# Tuning a minibinder against an XRE family regulator

The target is an XRE family transcriptional regulator from Bacilli.

Target sequence: MLRITLAAARVNVGMKQEEAAEALSAILGEKVTRQKVAYYEQHPDDTPIKFANAFSKIYNISRDNIFFNCESTLSYTIKNRREVS

Starting binder: DEEEDYDEDEDDLLAAIAALFQLPDQYKEDKGDPKILKFAFRYLKRAIELLEKMKNPKKRKSIKKQIKKIIRFFKKHESDEFKEQLKKLLKKLQ

The two are predicted to dock like this:
Amino acid sequence: MLRITLAAARVNVGMKQEEAAEALSAILGEKVTRQKVAYYEQHPDDTPIKFANAFSKIYNISRDNIFFNCESTLSYTIKNRREVS
Amino acid sequence: DEEEDYDEDEDDLLAAIAALFQLPDQYKEDKGDPKILKFAFRYLKRAIELLEKMKNPKKRKSIKKQIKKIIRFFKKHESDEFKEQLKKLLKKLQ
Repeated sequence: MLRITLAAARVNVGMKQEEAAEALSAILGEKVTRQKVAYYEQHPDDTPIKFANAFSKIYNISRDNIFFNCESTLSYTIKNRREVS
Repeated sequence: DEEEDYDEDEDDLLAAIAALFQLPDQYKEDKGDPKILKFAFRYLKRAIELLEKMKNPKKRKSIKKQIKKIIRFFKKHESDEFKEQLKKLLKKLQ
């Protein structure tokens, strides 16, 4: 199965980081800066699930084809612990 | 003021190159998944376009060598039709 980095996914669709930030802002309904896009590209394991879904939509590629470096189980476990407690 | 206000085209080129270096291993793992070949071609095209914008001649030369190596890998492992597309990309790098 193909797996590429976030930066590669953005480059694949020909978007600049500023354009990605604008598209994310529209999907998420909150301000997303270019610096935040750059941050997730350098620290993919810090990418929240809602941003992973938004990236998948704006880059027109499945989340399964993007390498976020952190295990989905780890991100899910952290979120579940905070919601349960 | 900001040294970090870096060349976004250079960062994009490095991202495309990083993806291209990973694709041979993924291609071997997935036995010629056509999605991998489609993405390889798109990244090669993008990388060549971005390389033409690069102003640092040392970096441009080094990256050009890396792109040529990746193109040669896929030329050896693909059909004649795909090989012709890759030959066109190699000509652009000259």

All structures and binding outcomes here are computed predictions, not measurements.

## Y43N and S62K

Would the Y43N/S62K variant outcompete the starting binder? Yes, it is predicted to.

On binder helix 2, Y43 rests against target I4, A8 and N12 and hydrogen-bonds to A8's backbone. The smaller N43 hydrogen-bonds to N12 instead, while binder F39 gains contacts with A8 and N12, perhaps because the helix settles closer. Position 62, on helix 3, makes no lasting target contact, though it could contribute indirectly. Both mutations enter the baseline, the best design so far.

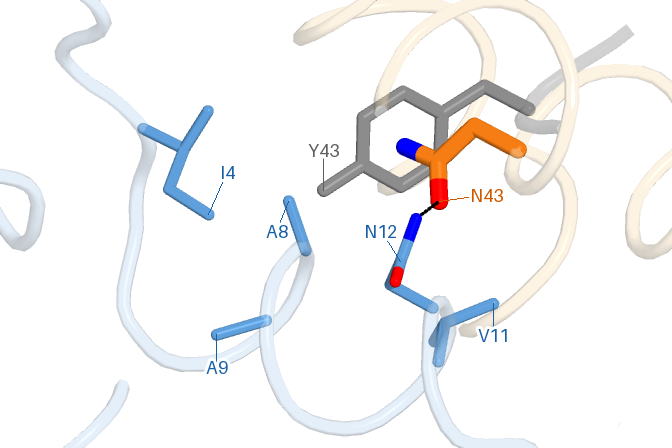
Y43N, old side chain in gray and new in orange, with target I4, A8 and N12 in blue. In every panel, a dashed line is a polar contact in that particular model; the description keeps to bonds found in a majority of the models.

## D12Q and D33N

Is D12Q/D33N a downgrade from the baseline? Yes, a large predicted one.

D12, on binder helix 1, forms salt bridges with target R10 and K16, while loop residue D33 only grazes target M1 and L2. The variant cannot be placed reliably. Losing D12's negative charge is a plausible cause.

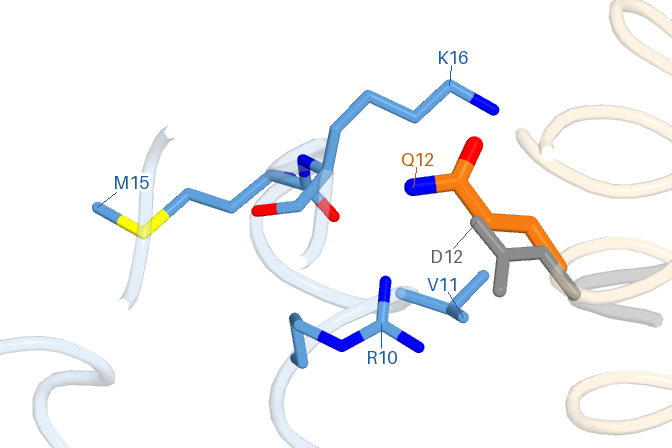
D12Q overlaid on the baseline pose, with target R10, V11 and K16.

## L23N and N43D

Up, down or flat: where does L23N/N43D send predicted binding? Sharply down.

L23, on binder helix 1, brushes target L2, and binder N43 hydrogen-bonds to target N12. No dependable pose emerges for the variant. Aspartate may be costly to bury here, and asparagine at 23 gives up hydrophobic surface.

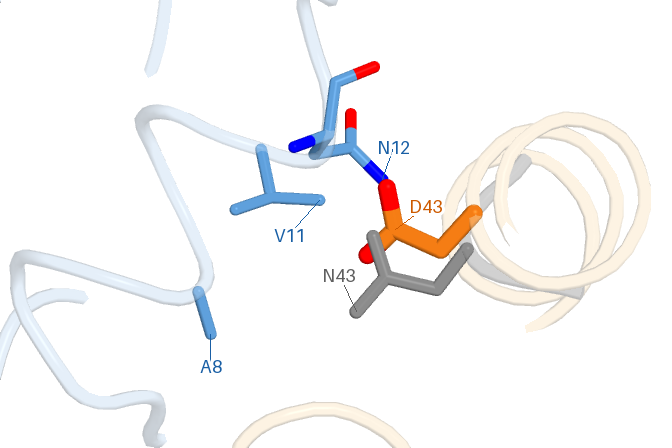
N43D overlaid on the baseline pose, with target A8, V11 and N12.

## F39Y and R46N

What does F39Y/R46N do to the modelled strength of the complex? It weakens it.

On binder helix 2, Y39 keeps phenylalanine's packing against target L2, I4 and N12 but loses A8 and a backbone hydrogen bond to N12. Binder N46 bonds to the target backbone but lacks arginine's packing along V11, N12 and G14. Binder N43 also loses its hydrogen bond, suggesting a looser fit overall.

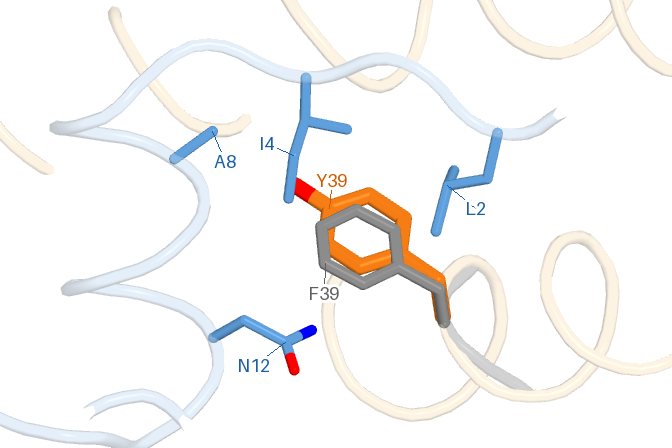
F39Y in the variant's pose, with target L2, I4, A8 and N12.

## A15G and K35E

Does A15G/K35E make the binder less sticky? Yes, according to the prediction.

On helix 1, A15 sits against target A7, whereas glycine only skims A8 and may destabilize the helix. On helix 2, K35 lightly touches target L2 and N65, and glutamate retains just L2. Binder N43's hydrogen bond disappears again.

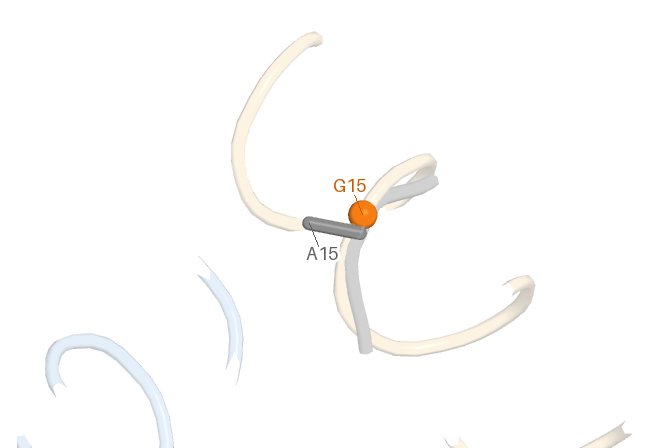
A15G, with the old binder overlaid on the variant's pose.

## D30E and F39M

Would D30E/F39M beat the baseline to the target? No, it is expected to lose badly.

Binder loop residue D30 hydrogen-bonds to the backbone of target M1, and binder F39 nestles among target L2, I4, A8 and N12. Both replacements are chemically conservative, and without a trustworthy pose, the contacts cannot explain the drop.

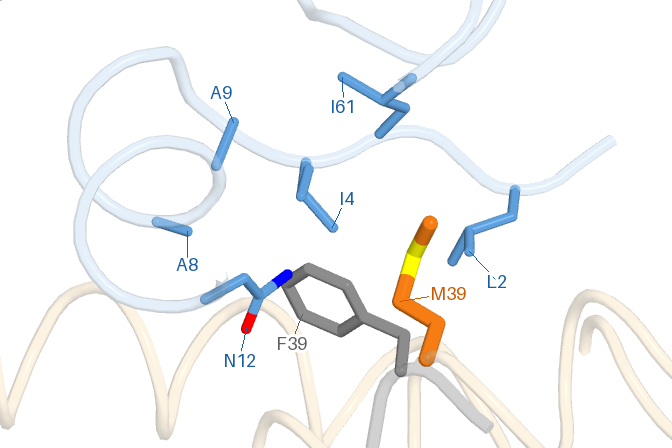
F39M with target L2, I4, A8 and N12.

## A15L and A19Y

Should A15L/A19Y count as a step backward? Yes, a big one in the prediction.

These helix 1 alanines face the target, A15 against A7 and A19 just reaching A8. The variant's placement is uncertain. Bulky side chains may simply not fit between the helices.

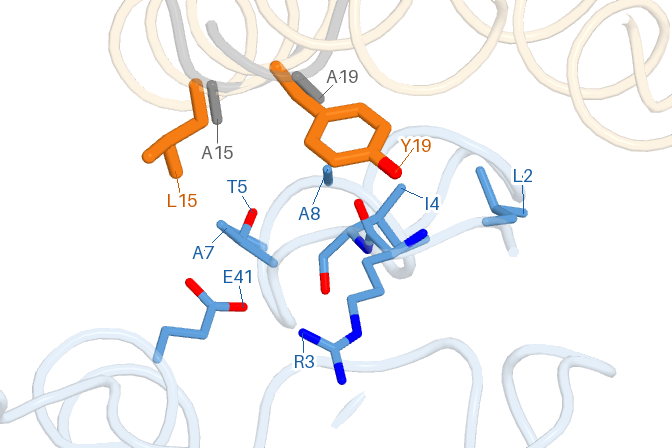
A15L and A19Y overlaid on the baseline pose, with target I4, T5, A7 and A8.

## Q26E and L50M

Is predicted binding up, down or flat with Q26E/L50M? Down.

Q26, on binder helix 1, lies against target R3 and hydrogen-bonds to its backbone. Glutamate, whose charged side chain cannot donate a hydrogen bond, meets target L2 instead, and binder D30 loses its bond to M1. On helix 2, M50 contacts target V11 more fully than leucine does, apparently without compensating.

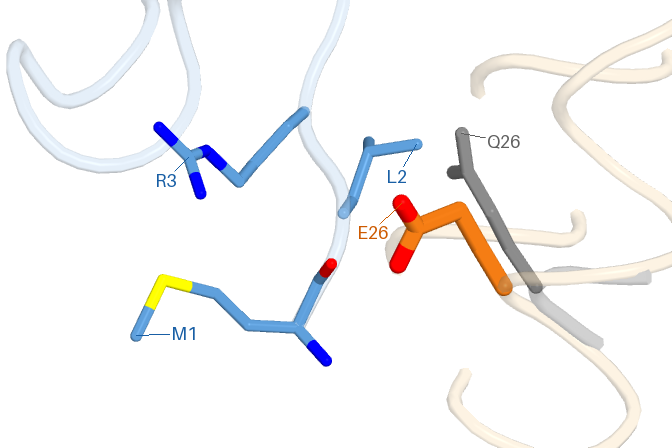
Q26E with target M1, L2 and R3.

## Y6E and Q26L

How does Y6E/Q26L affect the complex's strength? It is predicted to weaken it.

On binder helix 1, E6 gives up tyrosine's faint contacts with target Q17 and R34. L26 trades the R3 contacts for target L2, as glutamate does, suggesting that glutamine's amide matters. The binder also shifts, separating its I36 from target L2 and its F39 from target A8.

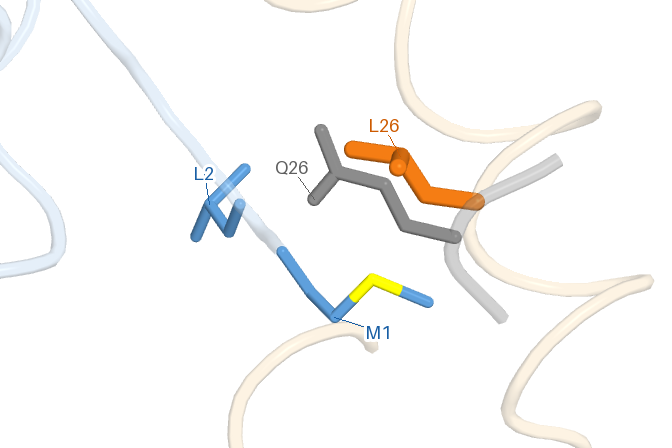
Q26L in the variant's pose, with target M1 and L2.

## R42Q and N43L

Is the binder less sticky with R42Q/N43L? No, it is predicted to be stickier.

Both helix 2 side chains give up hydrogen bonds to target N12, as does binder F39's backbone. However, Q42 still leans on N12, while L43 covers target V11 and N12 and bonds to N12 through its own backbone. The added hydrophobic contact may outweigh the losses. This pair joins the baseline.

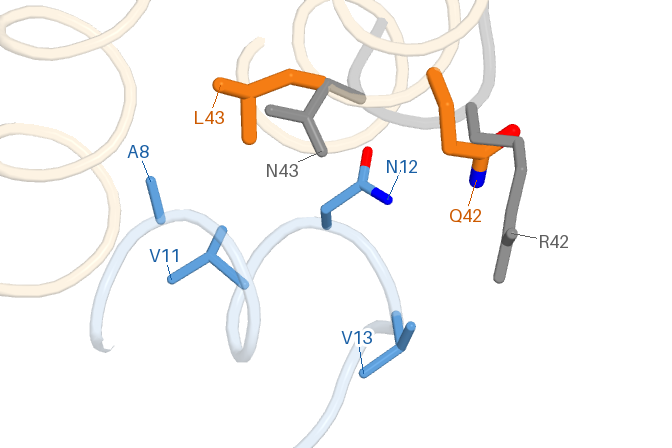
R42Q and N43L with target A8, V11, N12 and V13.

## D7R and E8D

Is D7R/E8D a downgrade? No, the prediction is essentially a lateral move.

On binder helix 1, E8 forms a salt bridge with target R10 and contacts K16 and Q17. The shorter aspartate loses all this, and neither residue at 7 steadily engages the target. The contacts don't explain the tie, and the baseline stays.

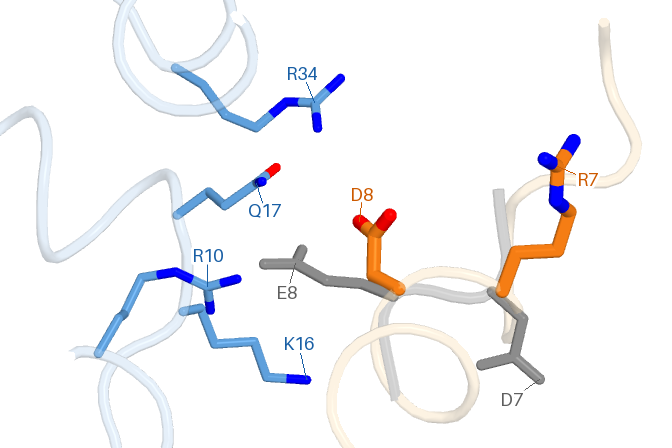
D7R and E8D with target R10, K16, Q17 and R34.

## K35A and F39M

What does K35A/F39M do to computed binding strength? Nothing notable.

Binder A35 keeps target L2 but loses lysine's hydrogen bond to N65. Binder M39 holds target L2, I4 and N12 but not A8 or I61. As the pose shifts, binder L43 loses its V11 contact and N12 bond, while binder R46 gains a possibly offsetting bond to V11's backbone. Neither mutation is kept.

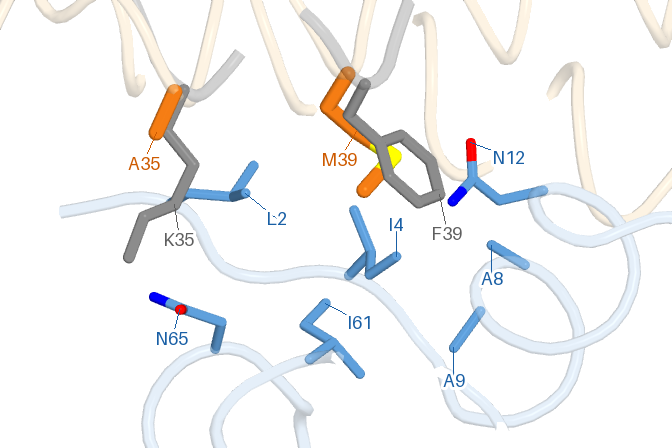
K35A and F39M with target L2, I4, N12, I61 and N65.

## D12Y and A15P

Does D12Y/A15P cost the binder stickiness? Yes, the predicted loss is large.

Binder D12 pairs with target R10 and rests on V11, while binder A15 grazes target A7. The variant has no convincing pose. Tyrosine removes the charge and proline probably distorts helix 1, so either could be responsible.

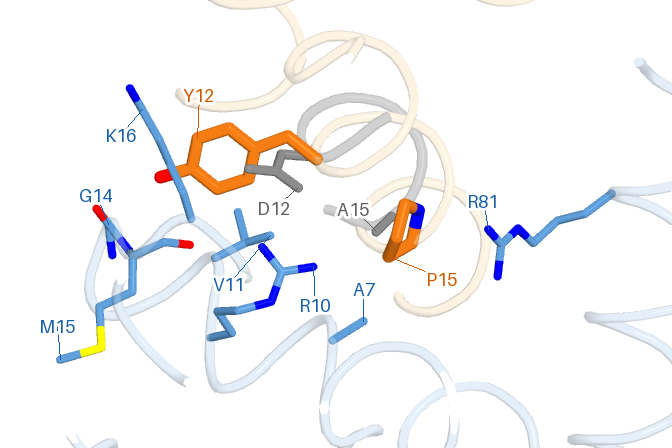
D12Y and A15P overlaid on the baseline pose, with target A7, R10, V11 and K16.

## A19G and L43V

Would A19G/L43V outcompete the baseline? No, it is predicted to fall far behind.

Binder V43 still meets target N12 but loses leucine's V11 packing and backbone hydrogen bond. Position 19 keeps its faint touch on target A8. The binder moves, parting its K35 from target N65 and its F39 from I61. Both replacements also favor helices less, which may add to the cost.

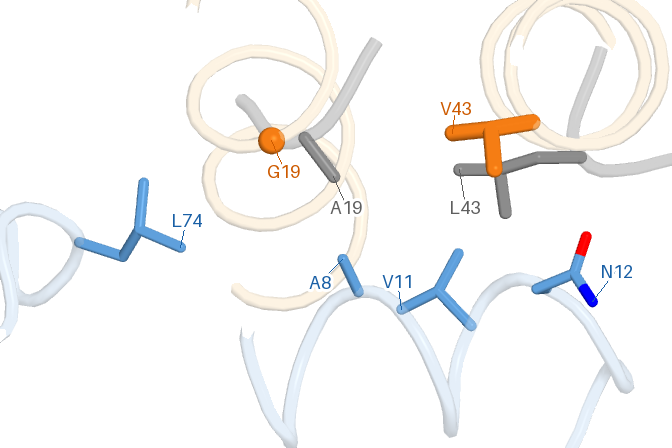
A19G and L43V with target A8, V11, N12 and L74.

## D7R and F39M

Up, down or flat: what does D7R/F39M do to predicted binding? Up.

Binder R7 makes no lasting target contact, and M39 again covers target L2, I4 and N12 without A8 or I61. Binder R46 gains a bond to target V11's backbone, but K35 loses its N65 bond, and L43 its V11 packing and N12 bond. These contacts don't readily explain the gain, and neither mutation is tested alone. Both enter the baseline.

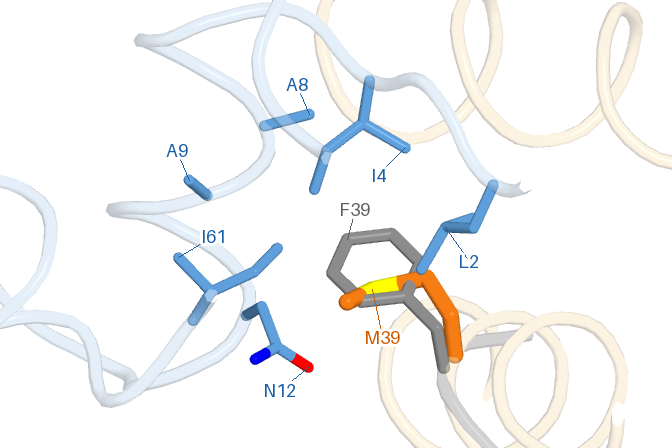
F39M with target L2, I4, A8, N12 and I61.

## A18N and K58R

Is A18N/K58R a step down? No, predicted binding is about the same.

Binder positions 18, on helix 1, and 58, on helix 3, have no persistent target contact before or after, which probably explains the indifference. The baseline stands.

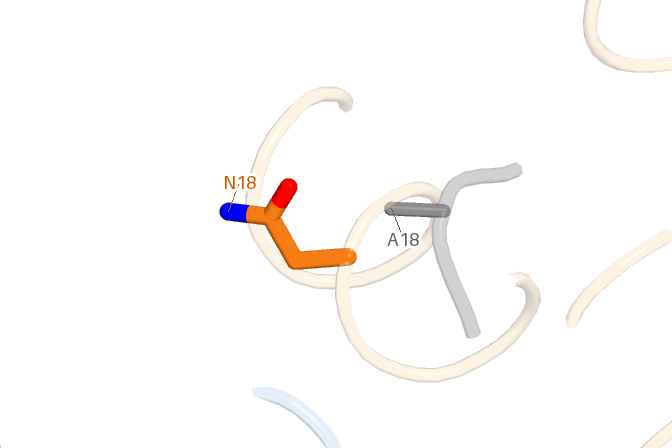
A close-up of A18N.

## What this target wants from a binder

The best design carries D7R, F39M, R42Q, Y43L and S62K. It has a confidently modelled interface and is predicted to bind far better than the starting binder.

Final sequence: DEEEDYREDEDDLLAAIAALFQLPDQYKEDKGDPKILKMAFQLLKRAIELLEKMKNPKKRKKIKKQIKKIIRFFKKHESDEFKEQLKKLLKKLQ

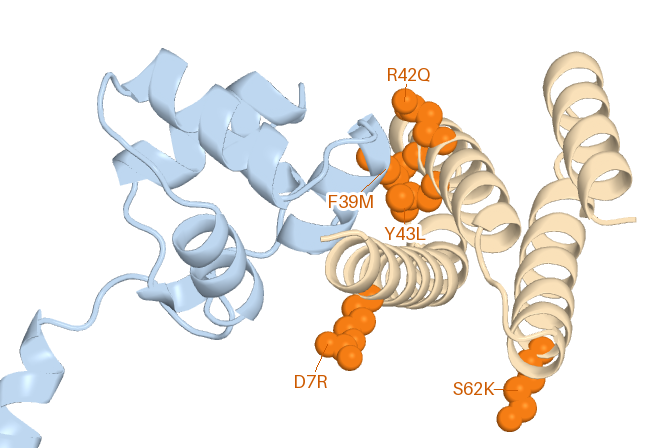
The final complex, with the target pale blue, the binder pale orange and side chains changed from the start as orange spheres.

The predictions favor acidic residues on binder helix 1 facing target R10 and K16. E8, D9 and D12 supply them, and both variants that replace D12 fare much worse, although one that shortens E8 holds level. They also favor alanine at 15 and 19, with Q26 and D30 hydrogen-bonding to the target's N-terminal backbone.

On helix 2, they favor a hydrophobic residue at 39 over target L2 and I4, either phenylalanine or, depending on the accompanying mutations, methionine. Binder K35 and I36 also cover L2, while Q42, L43 and the long R46 gather around target N12.

The changes to avoid appear to be glycine, proline or bulk in place of those alanines, loss of the charge at 12 or the amide at 26, tyrosine at 39, aspartate or valine at 43, and a shorter side chain at 46. Because every variant pairs two mutations, each of these preferences remains an inference.